The target is an ASCH domain-containing protein from the Terrabacteria group, or possibly one domain of it. Its site combines helices and loops, with exposed hydrophobic side chains among charged and polar ones. The binder is a 93-residue miniprotein.

Target sequence: MRHYMSLTPEPYEMIKNGDKTIELRLNDEKRSFIRIGDMIEFTHTSNHTNKMEVIVMNLYQYHTFEALYDNLPLDQCGYDKSNIRDASPDDMLKYYSKEQQIIHGVLGIEIKFVREL

Starting binder: DDDDPPDSQMPPAPLVRAIKKRVGRYQRSYAVLSKGSSPISRKQMRELKSLVKAAIAIVKRLINKEPGRFNDDQLAQLKELLKQLQELLAKIQ

Folding the sequences together gives this model.
Amino acid sequence: MRHYMSLTPEPYEMIKNGDKTIELRLNDEKRSFIRIGDMIEFTHTSNHTNKMEVIVMNLYQYHTFEALYDNLPLDQCGYDKSNIRDASPDDMLKYYSKEQQIIHGVLGIEIKFVREL
Amino acid sequence: DDDDPPDSQMPPAPLVRAIKKRVGRYQRSYAVLSKGSSPISRKQMRELKSLVKAAIAIVKRLINKEPGRFNDDQLAQLKELLKQLQELLAKIQ
């Protein structure tokens, strides 16, 4: 199955470069249809002609980002040597409120870059 | 990315479905964790208890402060989900 999602420039480039292999989302209804082996087409939000294709390698479900951050390798989630010491699940609150996390749960989507489109 | 649209007021039908799914996941988490006795299982059970309490607070607010968002069937579903959450909380000792 093929899914369609957007990425802002920084995570887009990190996934394309292999620096980020786990994308973090709410486990909302749209994400609940994602299965291992599915394809995701990411569109760059600042340049809609930039698209890339990834394959879903694994799926990790947690109740909250607190639990996710305790269990997943943060250096695969978009943190690097310069910021991983200060990484906090509170960093996700700018995107997903605690109420949203309680209602939906959260999802780590492990992906492998396939190609630019 | 982390750029999903904020949902400051989610429509009622998807909201009820999401809560129902979450209650089911809490019930399954309890079933798994109640079989373990390790320090990790006990920590996760305490975390589950906190989440169930938070979910109870959310559902009570929807029923008591925002009932006009829901039709009669949706409100009945929320009341049943609240009962299920309260029963689950009572099991988490």

The site includes the target's stretch from Glu99 to His104, along with His63, Thr64, Asp70 and Asn27 to Ser32. All structures and effects here come from computed models and their interface scores, and none is confirmed by experiment. Each candidate makes swaps in the parent, the best binder up to that point.

## Candidate 1

What does tyrosine in place of Asp4 do? This binder loop residue forms a salt bridge with target Arg31 and lies near the like-charged target Asp28.

Prediction: The score is essentially unchanged, and the parent stays. Tyr4 only grazes target Ser6 and Leu7. Giving up an attraction and a repulsion together may roughly cancel.

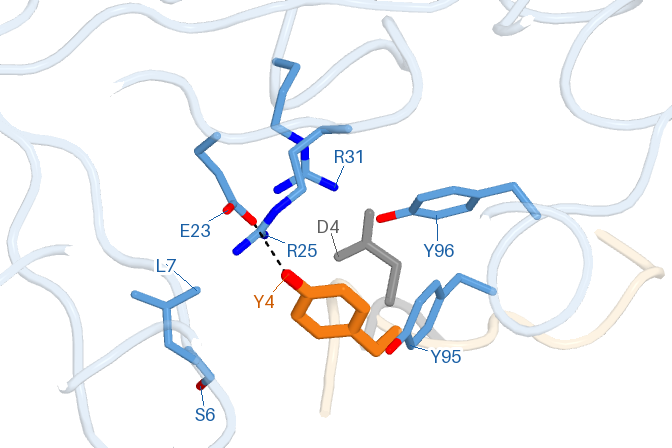
Tyrosine (orange) in place of Asp4 (gray), with target residues including Ser6, Leu7 and Arg31 in blue. These views use one predicted model apiece and draw its polar contacts as dashes; the text counts only contacts that most of the models share.

## Candidate 2

What follows from alanine in place of Asp1, phenylalanine in place of Asp4 and tyrosine in place of Arg22? The loop aspartates pair with target Arg25 and Arg31. Arg22, in helix 1, rests on target Ile103 and hydrogen-bonds to target His63 and the His104 backbone.

Prediction: Predicted affinity decreases sharply. The binder has no reliable placement, perhaps because several polar links go at once.

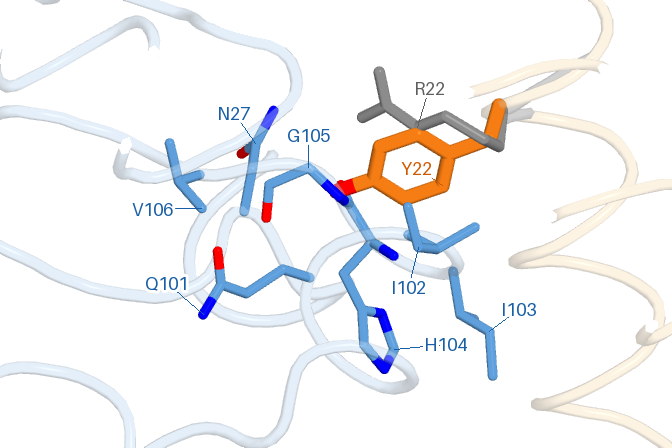
Tyrosine in place of Arg22, overlaid on the parent's pose near target Ile103 and His104.

## Candidate 3

How does the binder fare with methionine in place of Asp1, leucine in place of Ala54 and tryptophan in place of Arg61? Asp1 pairs with target Arg25. In helix 2, Ala54 grazes target Ile102 and Arg61 pairs with target Glu99.

Prediction: It scores far below the parent, with no dependable binding geometry. Removing two salt bridges may contribute, but no swap is isolated.

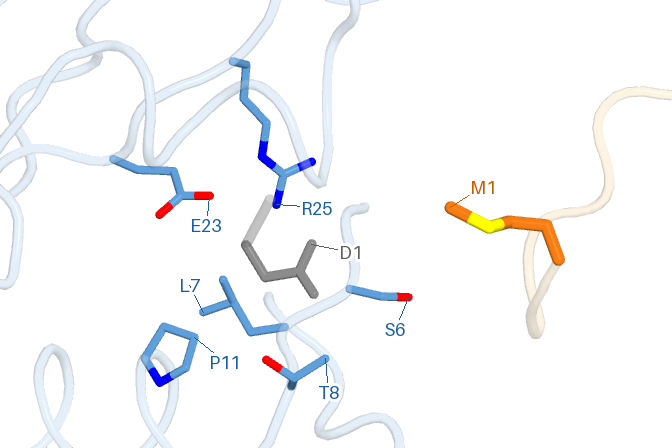
Methionine in place of Asp1, overlaid on the parent's pose near target Ser6, Glu23 and Arg25.

## Candidate 4

What about valine in place of Ile58, a helix 2 residue lying against target Glu99 and Ile102?

Prediction: The predicted loss is large, and the binder's position becomes uncertain. Valine is only one carbon smaller, which suggests that this contact depends on a close fit.

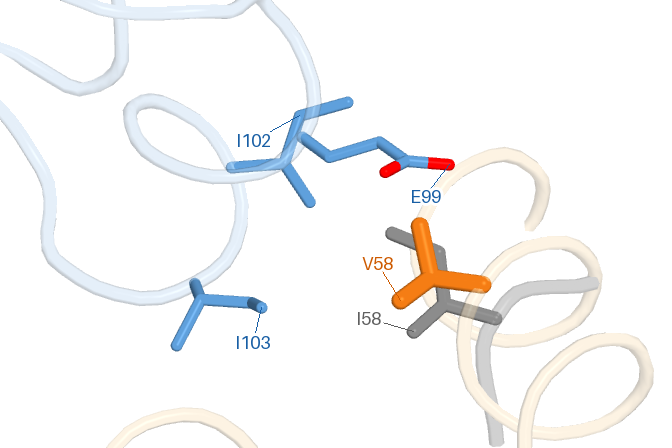
Valine in place of Ile58, with target Glu99, Ile102 and Ile103.

## Candidate 5

What comes of lysine in place of Asp1, methionine in place of Arg17 and phenylalanine in place of Leu51? Asp1 pairs with target Arg25, Arg17 in helix 1 pairs with target Glu29, and Leu51 in helix 2 meets target His63.

Prediction: The candidate is far inferior by the score. No trustworthy arrangement emerges, and either the broken charge pairs or the added bulk could be responsible.

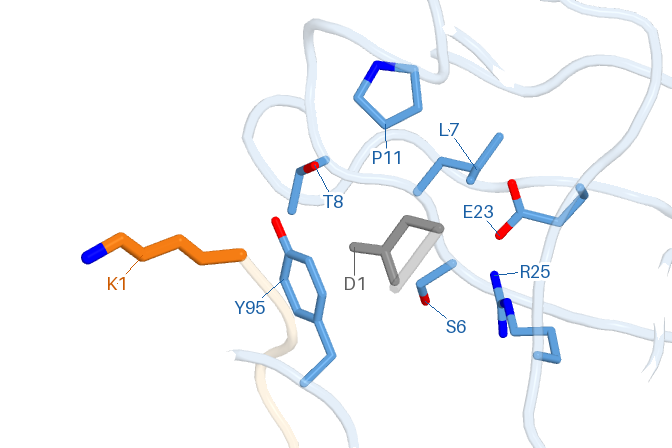
Lysine in place of Asp1, overlaid on the parent's pose near target Glu23 and Arg25.

## Candidate 6

In helix 1, Tyr26 leans on target His63. What happens with arginine in place of Tyr26?

Prediction: The predicted effect is strongly negative, and the complex cannot be modelled with confidence. A flexible, charged side chain probably supports the histidine less well than an aromatic ring.

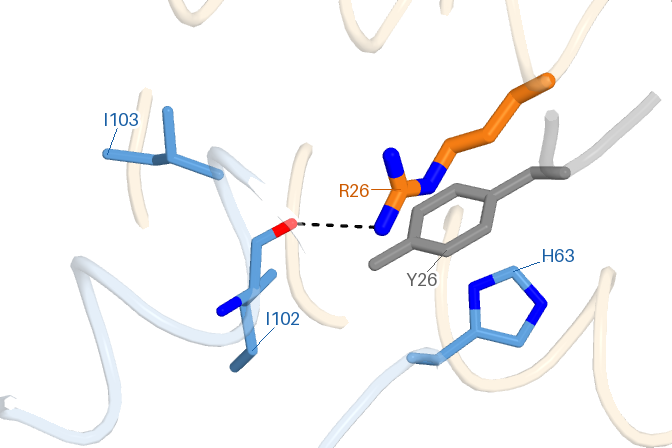
Arginine in place of Tyr26, with target His63, Ile102 and Ile103.

## Candidate 7

How do valine in place of Leu15, phenylalanine in place of Ile19 and arginine in place of Lys43 act together? In helix 1, Leu15 rests on target Ile103 and Ile19 brushes it. Lys43, in helix 2, pairs with target Asp70.

Prediction: They bring a large predicted loss and leave the docking unresolved. Reshaping two side chains around target Ile103 may spoil the fit, though the third swap could also matter.

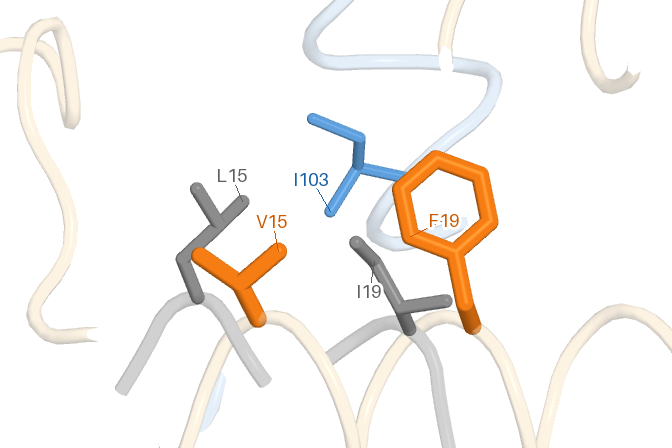
Phenylalanine in place of Ile19 and valine in place of Leu15, with target Ile103.

## Candidate 8

What is the effect of isoleucine in place of Asp7, a loop residue in faint contact with target Gln100?

Prediction: Predicted affinity increases greatly, and this becomes the parent. Ile7 nestles against target Glu99, Gln100 and Ile103. Binder Asp4 and Pro5 gain backbone hydrogen bonds to target Gln100, and Asp4 reaches target Leu26, while binder Leu15 eases off target Ile103. A hydrophobic anchor probably settles the loop where a charge would be costly to bury.

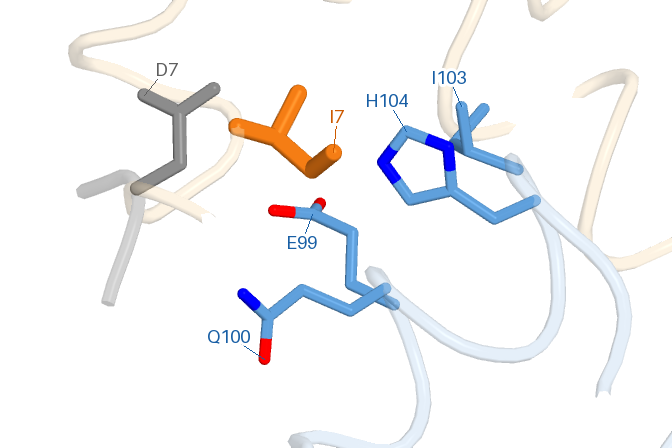
Isoleucine in place of Asp7, with the old binder overlaid on the new pose near target Glu99, Gln100 and Ile103.

## Candidate 9

Leu15 in helix 1 now only skims target Ile103. What does tryptophan in place of Leu15 do?

Prediction: It scores far below the parent and yields no credible placement. The large indole ring may lack room between binder and target.

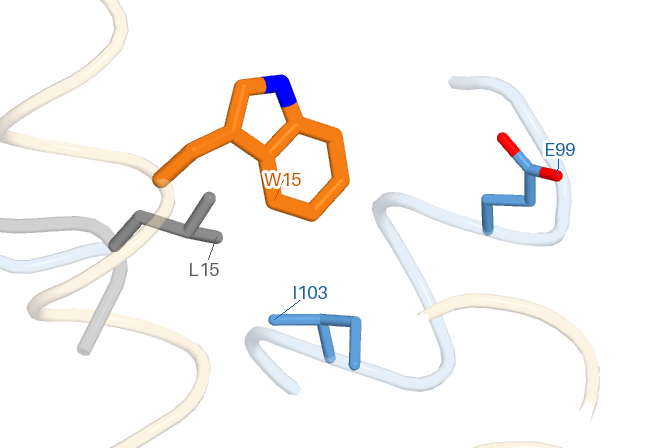
Tryptophan in place of Leu15, with target Glu99 and Ile103.

## Candidate 10

What about tyrosine in place of Pro6, tyrosine in place of Ile7 and valine in place of Ala55? In the loop, Pro6 brushes target Gln100 and Ile7 contacts target Glu99, Gln100 and Ile103. Ala55, in helix 2, grazes target Ile102.

Prediction: Predicted affinity decreases steeply. The binder shifts, with Tyr6 meeting target Thr8 and Tyr95, Tyr7 holding no lasting contact, and Val55 still grazing target Ile102. Losing the isoleucine anchor is a plausible cause, though not an isolated one.

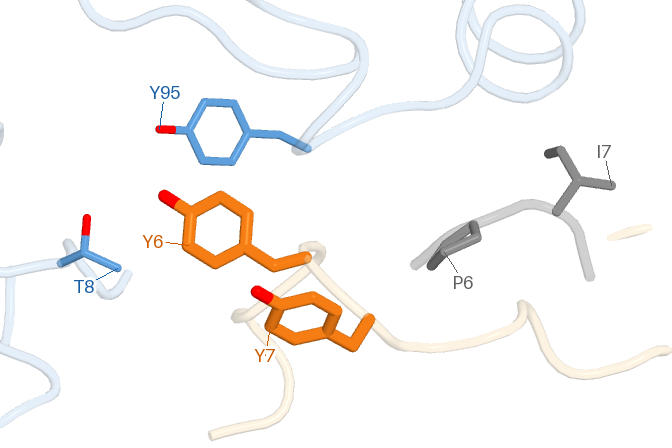
Tyrosines in place of Pro6 and Ile7, with the old binder overlaid on the new pose near target Thr8 and Tyr95.

## Candidate 11

Loop residue Pro5 makes a backbone hydrogen bond to target Gln100. How does alanine in place of Pro5 compare?

Prediction: It is much inferior by the score. Ala5 hardly reaches target Gln100, and binder Asp4 also loses its bond there. The small side chain may hold the loop less well in its bonding shape.

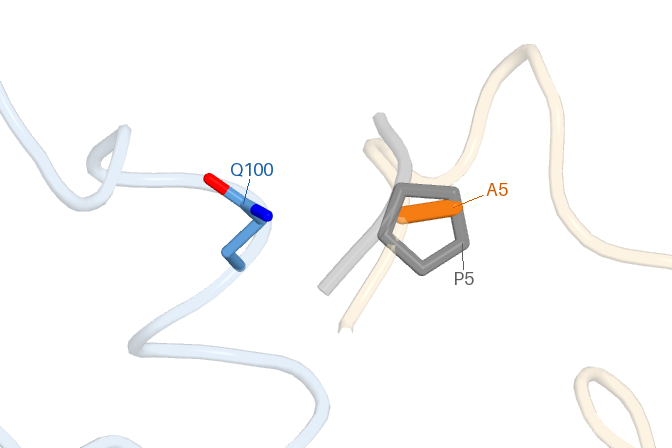
Alanine in place of Pro5, with target Gln100.

## Candidate 12

What results from proline in place of Arg22, histidine in place of Leu51 and tyrosine in place of Ala54? Arg22 in helix 1 engages target His63, Ile103 and His104. In helix 2, Leu51 touches target His63 and Thr64, and Ala54 touches target Ile102.

Prediction: The predicted effect is heavily negative. Pro22 keeps only target Ile103, His51 adds target Ile102, and Tyr54 adds target Lys98, but both loop bonds to target Gln100 vanish. Proline may distort helix 1, or the larger residues may displace the binder.

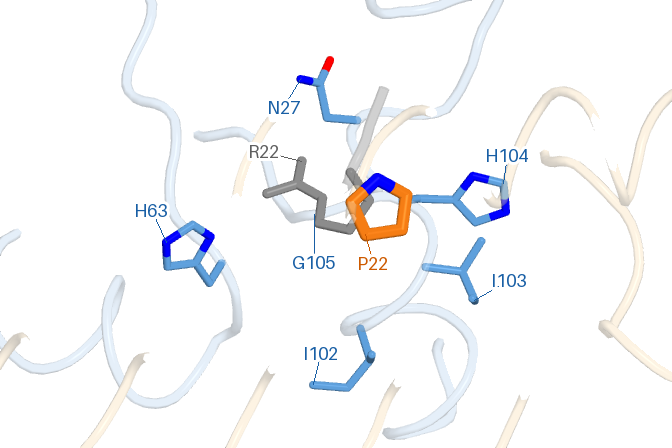
Proline in place of Arg22, with target His63, Ile103 and His104.

## Candidate 13

What does methionine in place of Leu51 do, where helix 2 meets target His63 and Thr64?

Prediction: It gives a predicted loss. Met51 keeps both contacts and adds target Ile102, while binder Asp4 leaves target Leu26. Ordering the more flexible methionine may cost more than the extra contact returns.

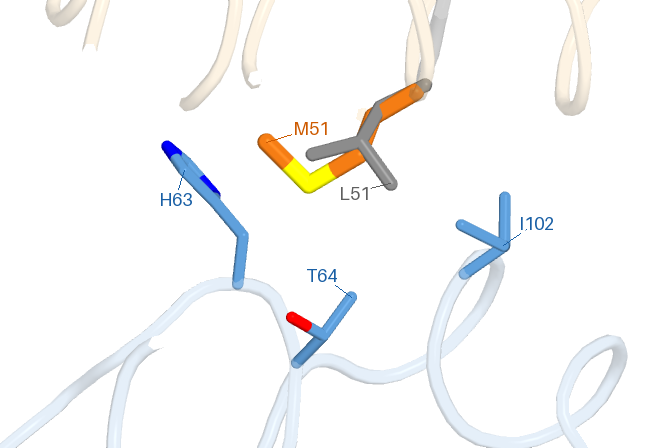
Methionine in place of Leu51, with target His63, Thr64 and Ile102.

## Candidate 14

How does asparagine in place of Pro6 fare, at a loop position that just brushes target Gln100?

Prediction: The candidate scores far below the parent. Asn6 skims target Ser97 and Gln100, and binder Ile7 loses its packing against that glutamine. Proline's rigidity probably helps position its neighbour.

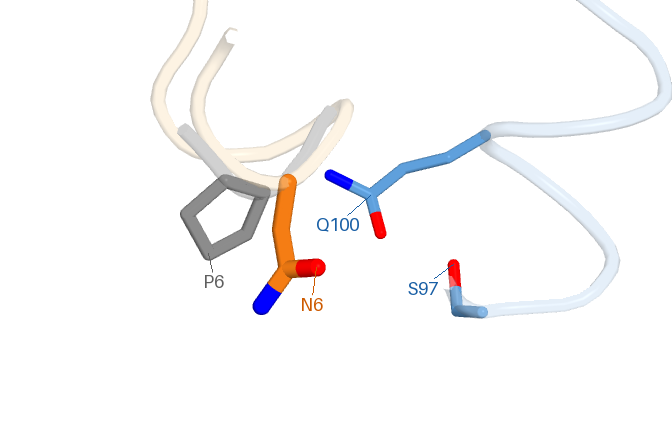
Asparagine in place of Pro6, with target Ser97 and Gln100.

## Candidate 15

Arg17 in helix 1 forms a salt bridge with target Glu29. What happens with aspartate in place of Arg17?

Prediction: Predicted affinity decreases. Asp17 makes no persistent target contact. The lost bridge is the likely reason, since a short acidic side chain cannot replace arginine as glutamate's partner.

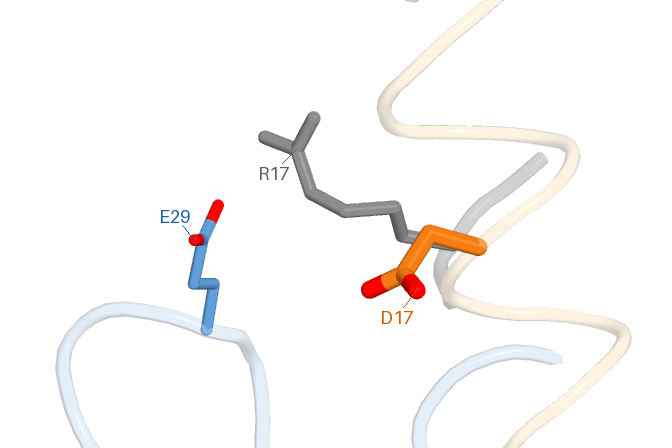
Aspartate in place of Arg17, with target Glu29.

## Candidate 16

What comes of leucine in place of Pro5, arginine in place of Lys20 and arginine in place of Lys21? Pro5 bonds through its backbone to target Gln100. In helix 1, Lys20 has no stable target contact, and Lys21 grazes target Asn27 and Ser32.

Prediction: The candidate is superior by the score, and all three swaps carry forward. Leu5 keeps the backbone bond, so that link does not require proline. Arg20 stays free of the target, Arg21 lies against target Glu29, and binder Asp4 stops packing against target Asp28. Arginine beside the glutamate may help, but the credit cannot be divided.

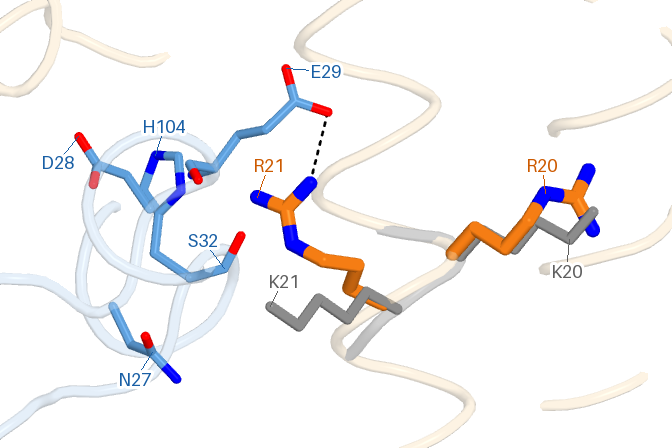
Arginines in place of Lys20 and Lys21, with target Asn27, Glu29 and Ser32.

## Candidate 17

What does tyrosine in place of Arg22 do alone? This helix 1 arginine still rests on target Ile103 and bonds to target His63 and the His104 backbone.

Prediction: The predicted effect is negative. Tyr22 keeps the packing but neither hydrogen bond. Binder Ala54 leaves target Ile102, although binder Asp3 gains a salt bridge to target Lys30. The ring may occupy the space without replacing the polar links.

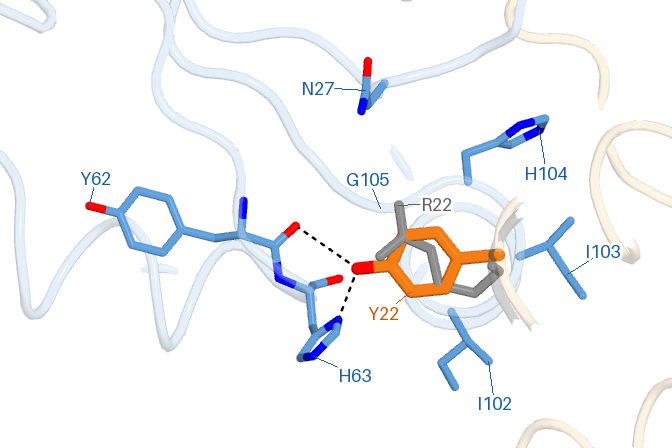
Tyrosine in place of Arg22, with target His63, Ile103 and His104.

## Candidate 18

Ile58 in helix 2 now sits against target Glu99, Ile102 and Ile103. How does tyrosine in place of Ile58 compare?

Prediction: The predicted loss is large, with no convincing binding arrangement. Since the smaller valine also scores poorly, this spot appears to favor isoleucine's size and shape.

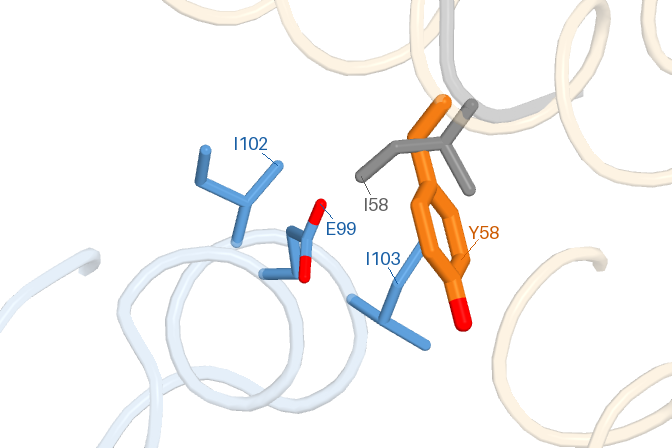
Tyrosine in place of Ile58, with target Glu99, Ile102 and Ile103.

## Candidate 19

What about alanine in place of Arg22, the helix 1 residue that contacts target His63, Ile103 and His104?

Prediction: It scores above the parent and is kept. Ala22 still touches target Ile103. Binder Arg25 gives up its hydrogen bond to target Gln61, lies against target His63, and bonds to both that histidine and the target's Ile102 backbone. Alanine seems to leave room for this neighbour to take over the polar role, which tyrosine would obstruct.

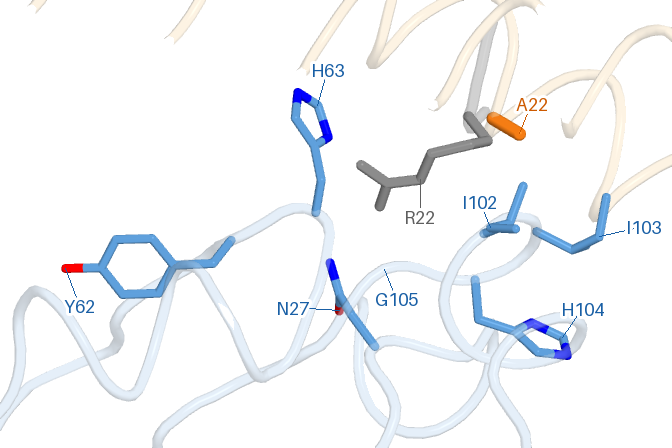
Alanine in place of Arg22, with target His63, Ile102 and Ile103.

## The resulting design

Candidate 19 is the best overall and scores far above the start, with a confidently predicted interface. It carries Leu5, Ile7, Arg20, Arg21 and Ala22.

Final binder: DDDDLPISQMPPAPLVRAIRRAVGRYQRSYAVLSKGSSPISRKQMRELKSLVKAAIAIVKRLINKEPGRFNDDQLAQLKELLKQLQELLAKIQ

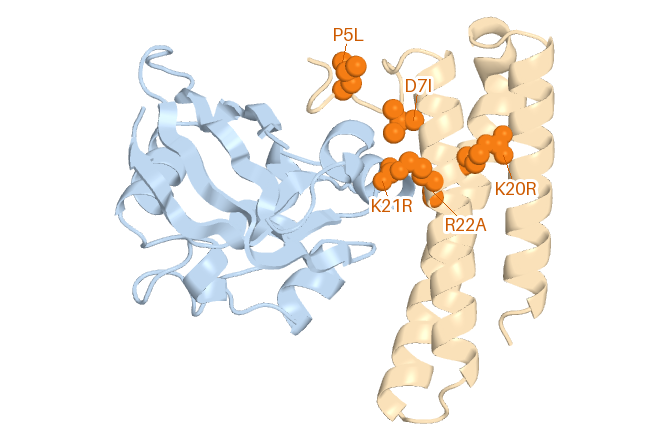
The final complex, with the target pale blue, the binder pale orange and side chains that differ from the start as orange spheres.

## What does this target want from a binder?

The predictions favor closely fitted aliphatic side chains around target Ile102 and Ile103: isoleucine at binder positions 7 and 58, supported by Ile19, Ala22 and Ala54. Around target His63, they favor the binder's aromatic Tyr26 and branched Leu51, with a small residue at 22 that appears to let binder Arg25 reach in.

The favored binder loop keeps Pro6 and makes backbone hydrogen bonds from positions 4 and 5 to target Gln100. Binder Arg17, Arg61 and Asp3 pair with target Glu29, Glu99 and Arg31 respectively, though only Arg17 is tested alone.

The predictions disfavor large aromatic rings at binder positions 15, 22 and 58, valine at 58, arginine at 26, methionine at 51, aspartate at 17, and loop swaps that loosen contact with target Gln100.